# Side-chain recognition between an antibody Fv and a DUF2283 protein

The target was a bacterial DUF2283 domain-containing protein: MEAVKILEKREKIDWEYDKEGDVLYLSIGKPRKATGVDIGQGVIVRYDEKKKEVVGLTVLGVRSKLLENLKKS

The starting binder was an antibody Fv: VH: QVQLVQSGAEVKKPGASVKVSCKAFGYTFSYLDVHWVRQAPGQGLEWVGWIHFYGGNTNYAQKFQGRVTMTRDTSISTAYMELSRLRSDDTAVYYCARLSPFEEDDGIWGQGTMVTVSS VL: DIQMTQSPSSVSASVGDRVTIACRASESVRGRLNWYQQRPGKAPQLLIYAAEYLESGVPSRFSGSGSGTDFTLTINSLQPEDFATYYCQQLSRKPYTFGGGTKLEIK

The site combined strands bearing acidic E16 and D18, aromatic Y25, basic R46 and hydrophobic I44 and L60 with loops around E20 and P31–K33. Initially, the heavy chain covered Y25, L60 and the E20 loop, while the light chain met P31 and formed salt bridges with D14, E16, D18 and K33.

Binder residues are labelled heavy or light, and unlabelled residues belong to the target. Numbering is sequential along each chain. All structures and outcomes were computed rather than measured, and real binding may differ.

## Design 1

Heavy F102Y + light R30H was predicted to weaken binding, so the start remained the incumbent, or best design so far. Heavy F102 in CDR-H3 had rested against E16, Y25, S27 and R46, and light R30 in CDR-L1 had paired with D14. Histidine, shorter and mostly neutral, would probably replace that charge poorly, but the variant could not be placed reliably.

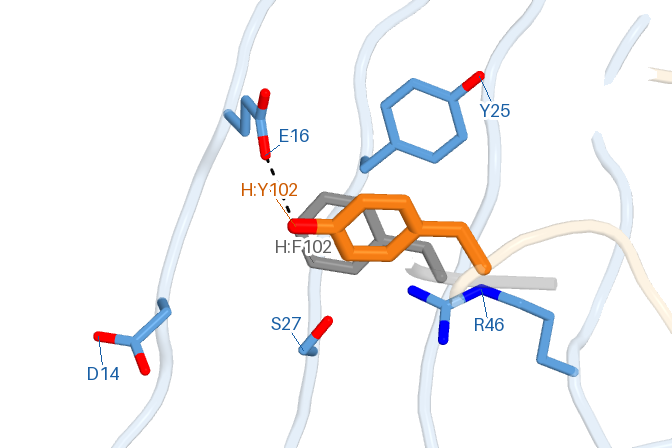
Heavy F102Y is shown near target E16, Y25 and R46, with the old side chain gray, the new one orange and target residues blue. Throughout, dashed lines are the polar contacts of just the one model drawn; the description keeps to bonds found in a majority of the models.

## Design 2

Heavy F102Y + light R32F + light Y53I left predicted binding about the same and was not kept. Heavy Y102 hydrogen-bonded to E16 and stayed against Y25. In CDR-L1, light F32 traded salt bridges with D14 and E16 for contact with P31, which light I53 in CDR-L2 no longer reached. Gains and losses may have cancelled.

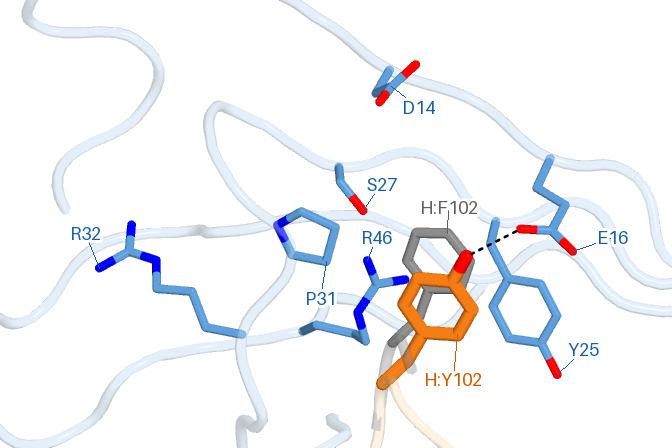
Heavy F102Y is shown with target E16, Y25, P31 and R46.

## Design 3

Heavy Y54Q + heavy F102D + light R32N was predicted to weaken binding and was discarded. It removed the rings facing L60 and Y25 and the arginine paired with D14 and E16. An aspartate near E16 could also be repelled, although no dependable structure emerged to support this.

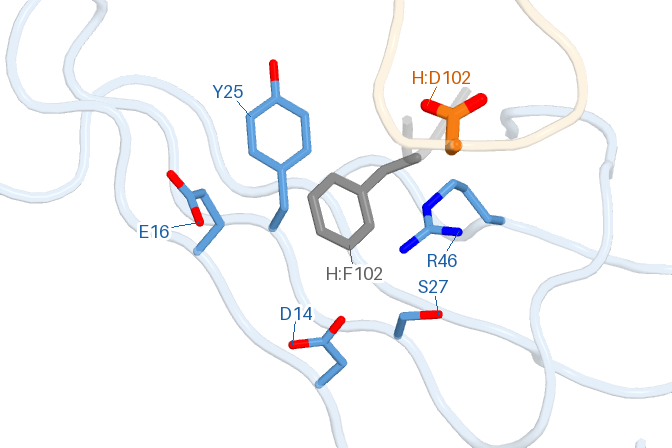
Heavy F102D is shown near target E16 and Y25, with the variant laid onto the earlier design's pose.

## Design 4

Heavy E104Y was predicted to strengthen binding and became the incumbent. The CDR-H3 glutamate had only grazed K33–G36. Tyrosine lay against P31 and K33 and made a backbone hydrogen bond to K33, while heavy D106 lost its own. A broad ring plausibly suited the nonpolar surfaces of proline and the lysine stem.

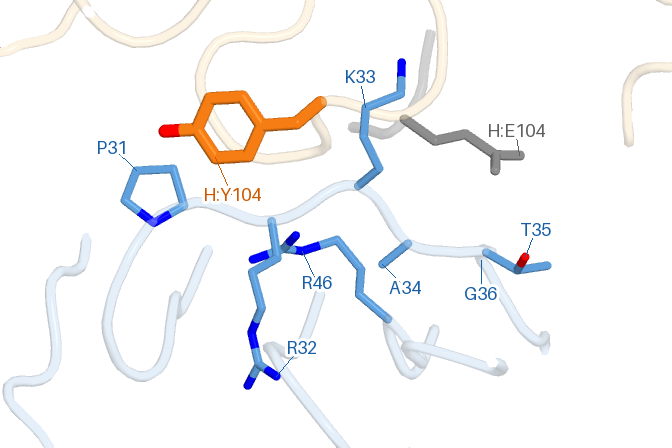
Heavy E104Y is shown beside target P31–G36.

## Design 5

With heavy H52L + light E55D, binding was predicted to strengthen, and both mutations were carried forward. In CDR-H2, heavy H52 had touched V23, whereas leucine settled against G21, whose lack of a side chain allows close approach. Light D55 in CDR-L2 preserved the salt bridge to K33 with a shorter reach. Neither mutation was tested alone.

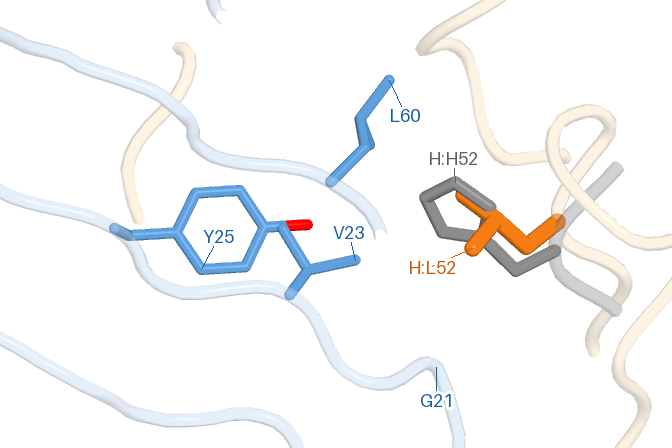
Heavy H52L is shown with target G21 and V23.

## Design 6

Heavy Y31M + heavy E103D + light Y53D was predicted to weaken binding, and the incumbent stood. Heavy M31 in CDR-H1 gave up the tyrosine's packing against I44 and L60. The shortened heavy D103 in CDR-H3 touched R46 but lost the hydrogen bond to T58, while light D53 exchanged P31 contact for a salt bridge to K30. That bridge and new packing by heavy F29 apparently did not cover the losses.

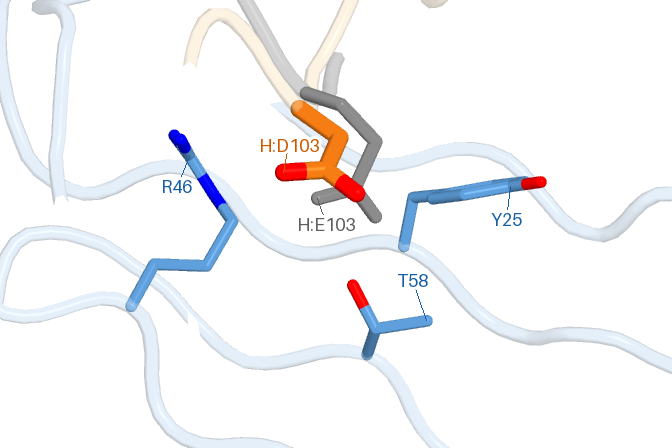
Heavy E103D is shown with target Y25, R46 and T58.

## Design 7

The single mutation heavy D33Y was predicted to weaken binding and was dropped. The CDR-H1 aspartate had scarcely reached Y25, whereas tyrosine hydrogen-bonded to D18 and Y25. However, heavy N59 lost contact with E20, heavy F102 with D14, and heavy Y104 with R32. Accommodating the ring may have cost more than its hydrogen bonds returned.

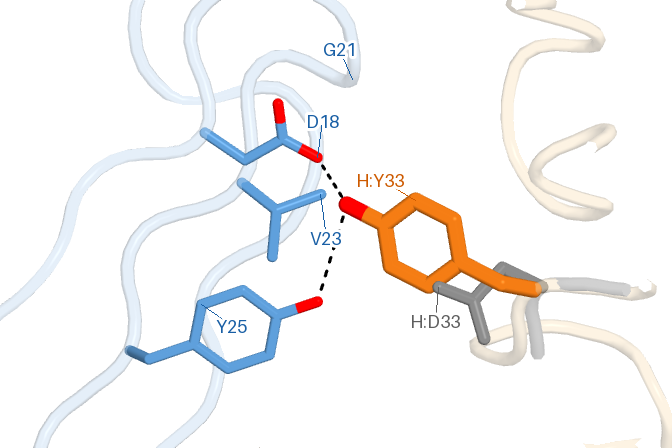
Heavy D33Y is shown with target D18 and Y25.

## Design 8

Heavy T28N + heavy F102V made little difference to predicted binding and was not adopted. Heavy position 28 in CDR-H1 had no stable target contact in either form. Heavy V102 retained only Y25 from the phenylalanine's broad footprint, suggesting that much of that footprint contributed little.

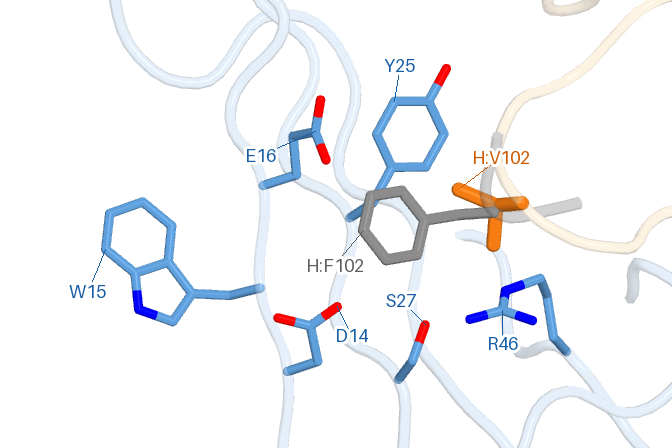
Heavy F102V is shown with target D14–E16, Y25 and R46.

## Design 9

Predicted binding was essentially unchanged by heavy Y104N + heavy D105I, so the incumbent stayed. Heavy N104 lost the packing against P31, R32 and K33, but neighbouring heavy I105 took up R32 and K33. Nonpolar contact with this loop could apparently come from either CDR-H3 position.

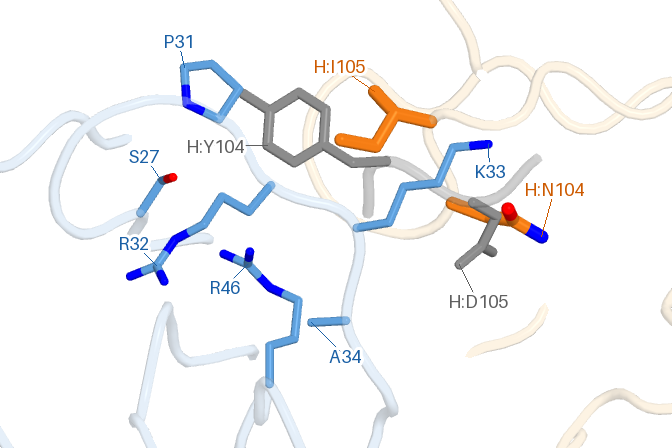
Heavy Y104N + heavy D105I is shown beside target P31–A34.

## Design 10

Heavy F102R + heavy G107A + light S56N was predicted to strengthen binding, and all three entered the incumbent. Heavy R102 kept the packing against E16 and Y25 and the backbone hydrogen bond to R46, and added a salt bridge to E16. Meanwhile, light R30 lost its bridge to E16 and light R32 its bridge to D14.

Neither heavy A107 in CDR-H3 nor light N56 in CDR-L2 held a target contact. Arginine, which can both stack and pair with an acid, was therefore the likeliest contributor, though it was not tested alone.

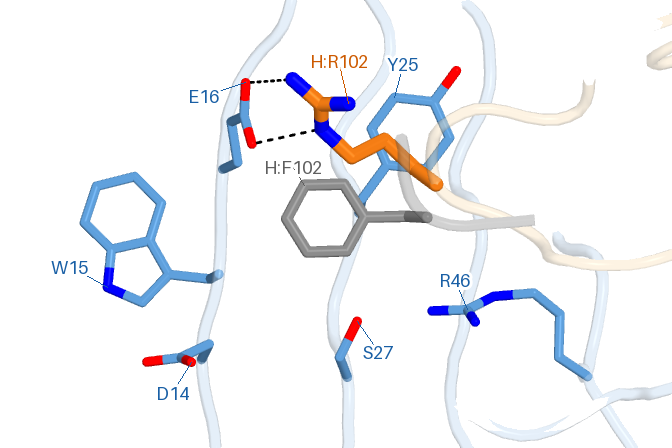
Heavy F102R is shown with target E16, Y25 and R46.

## Design 11

Heavy W50H + heavy Y54I + light Y49D was predicted to weaken binding greatly and was rejected. In CDR-H2, heavy W50 had covered E20 and G21, and heavy Y54 had touched L60 and hydrogen-bonded to K65 on a helix. The framework residue light Y49 had supported K33. The variant's placement was uncertain, but losing these large aromatics together probably loosened separate parts of the interface.

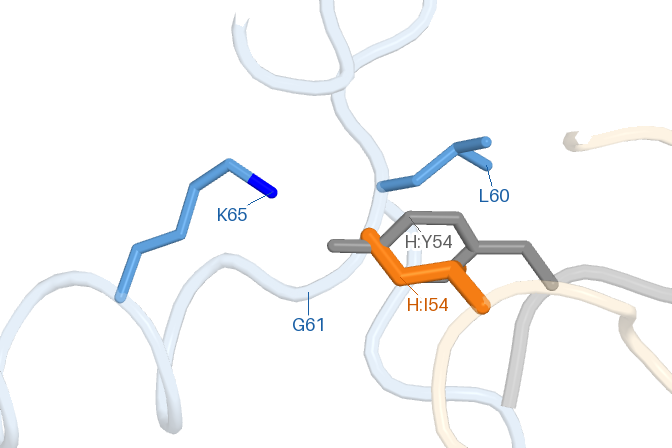
Heavy Y54I is shown with target L60, G61 and K65.

## Design 12

For heavy Y54G + heavy E103K + heavy D105S, binding was predicted to weaken sharply, leaving the incumbent in place. Glycine removed the L60 and K65 contacts. Heavy K103 left the glutamate's place against Y25, R46 and T58, perhaps repelled by R46. Heavy position 105 remained marginal, and heavy S30 lost its hydrogen bond to D38.

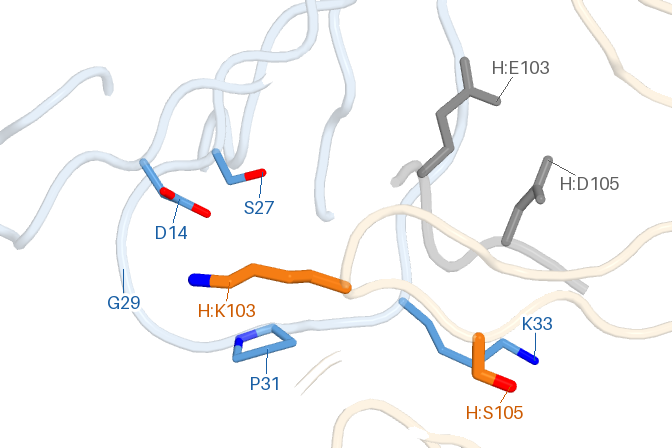
Heavy E103K + heavy D105S is shown near target S27, P31 and K33, with the old binder laid onto the new pose.

## Design 13

Heavy N59Y had no clear effect on predicted binding and was not retained. Both side chains touched E20 from CDR-H2, and light K94 gained packing there too. The larger ring reached nothing new, which may explain the tie.

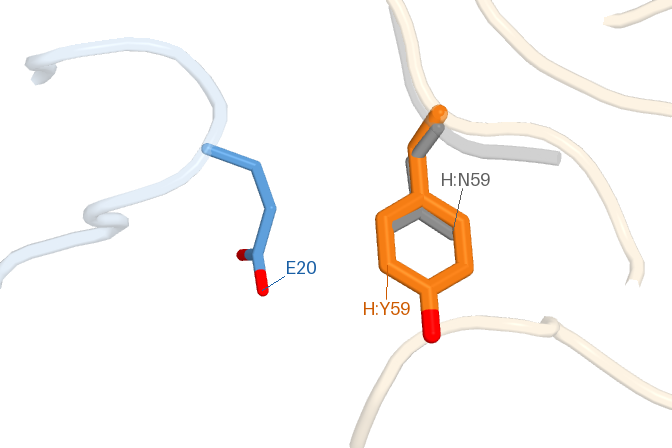
Heavy N59Y is shown beside target E20.

## Design 14

Light R32Q + light Y49T + light S92M was predicted to weaken binding and was set aside. Neutral light Q32 lost the salt bridge to E16, although light R30 formed one instead, and the smaller light T49 fell short of K33. Light position 92 in CDR-L3 only brushed E16 before and after, making the other mutations likelier causes.

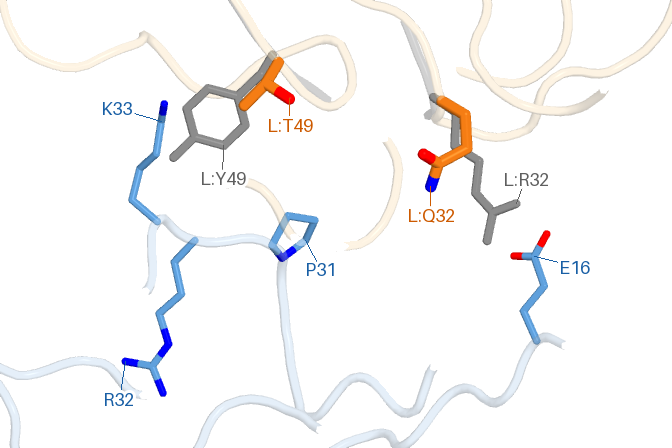
Light Y49T + light R32Q is shown with target E16 and P31–K33.

## Design 15

Heavy R102L + heavy D105I was predicted to weaken binding, and the incumbent held. Leucine preserved packing against E16 and Y25 but could not form the salt bridge, while heavy I105 made only glancing contacts. Light R30 and light R32 regained bridges to E16 and D14, respectively, without restoring the result, which suggested that charge was particularly useful at heavy position 102.

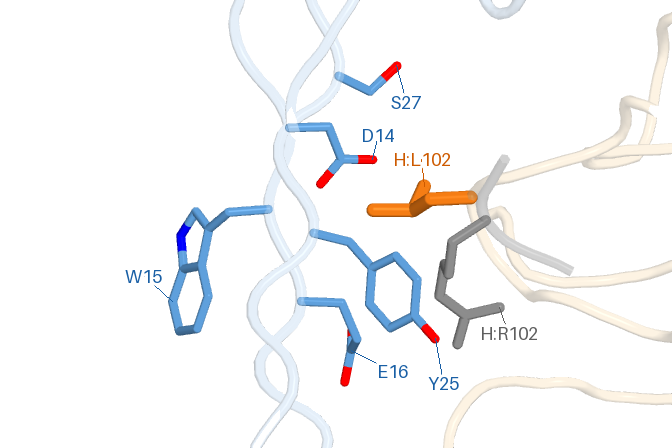
Heavy R102L is shown with target W15, E16 and Y25.

## Design 16

Heavy Y104F + light R32E + light Y49D was predicted to weaken binding substantially and was discarded. Light E32 put a negative charge beside E16, turning attraction into probable repulsion. Heavy F104 and light A50 lost P31, and light D49 hardly touched K33 despite its complementary charge. The cost of removing the hydroxyl from heavy Y104 could not be separated from the rest.

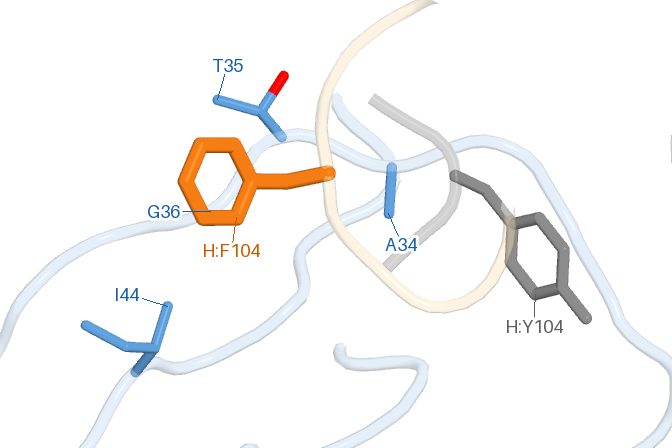
Heavy Y104F is shown near target A34–G36 and I44, with the old binder laid onto the new pose.

## Design 17

On its own, light Y49I was predicted to weaken binding, so tyrosine stayed. Contact with K33 disappeared with no other contact changing. Hydrophobicity alone seemed insufficient here: a branched isoleucine lacks the reach and flat face that a ring offers a lysine.

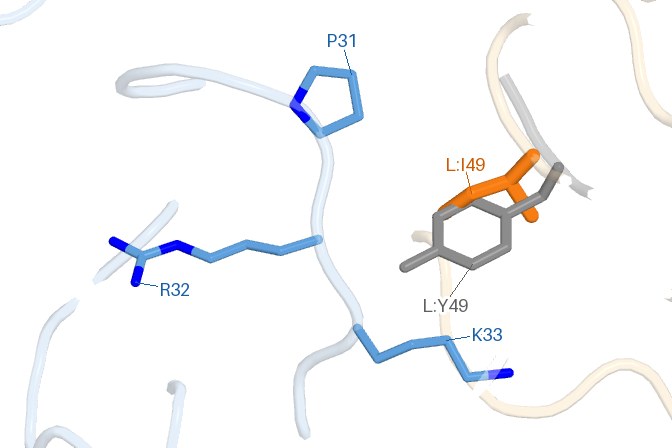
Light Y49I is shown beside target P31–K33.

## Design 18

Heavy S30F + heavy W50F + light Y49H was predicted to weaken binding and was not kept. Heavy F30 in CDR-H1 replaced a hydrogen bond to D38 with packing against D38, I44 and L60. Heavy F50 kept E20 but lost G21, while light H49 still met K33. Covering a carboxylate with a nonpolar ring or shrinking the tryptophan could each have been costly.

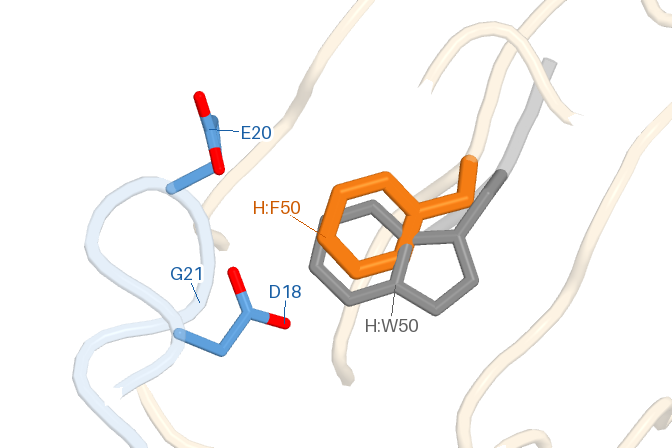
Heavy W50F is shown with target D18, E20 and G21.

## The best design and what the target favored

Design 10 was the best overall: VH: QVQLVQSGAEVKKPGASVKVSCKAFGYTFSYLDVHWVRQAPGQGLEWVGWILFYGGNTNYAQKFQGRVTMTRDTSISTAYMELSRLRSDDTAVYYCARLSPREYDDAIWGQGTMVTVSS VL: DIQMTQSPSSVSASVGDRVTIACRASESVRGRLNWYQQRPGKAPQLLIYAAEYLDNGVPSRFSGSGSGTDFTLTINSLQPEDFATYYCQQLSRKPYTFGGGTKLEIK

It carried heavy H52L + heavy F102R + heavy E104Y + heavy G107A + light E55D + light S56N. It was predicted to bind far more strongly than the start, with moderate confidence in the modelled interface.

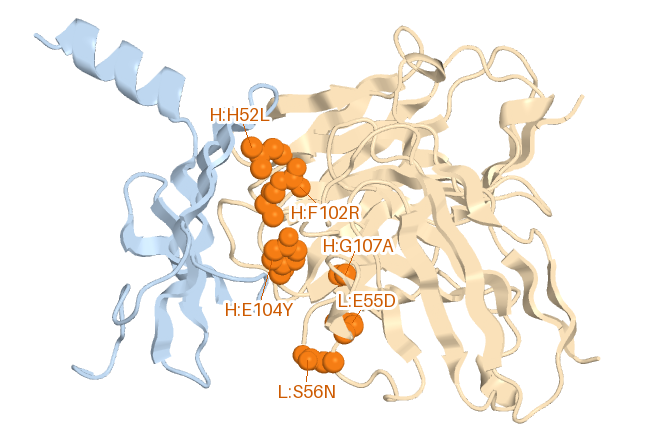
The whole final complex is shown with the target pale blue, the binder pale orange and the side chains that differ from the start as orange spheres.

The predictions favored positive charge facing the target's acidic patch: heavy R102 and light R32 at E16, and light K94 at D18 and E20. On the P31–K33 loop they favored aromatic packing from heavy Y104, light Y49 and light Y53, with an acid at light position 55 pairing with K33. Single mutations supported heavy Y104 and light Y49 most directly.

Elsewhere, the evidence came from combined mutations. The preferred arrangement placed heavy Y31 and heavy Y54 over L60, bulky heavy W50 and nonpolar heavy L52 against G21, small polar heavy S30 at D38, and the long acid heavy E103 beside R46 and T58.

The predictions disfavored designs that put acids near E16, lysine at heavy position 103 or tyrosine at heavy position 33, and those that removed the ring from light Y49 or heavy Y54. Added contacts alone were no assurance of stronger predicted binding, especially when existing ones were lost in exchange.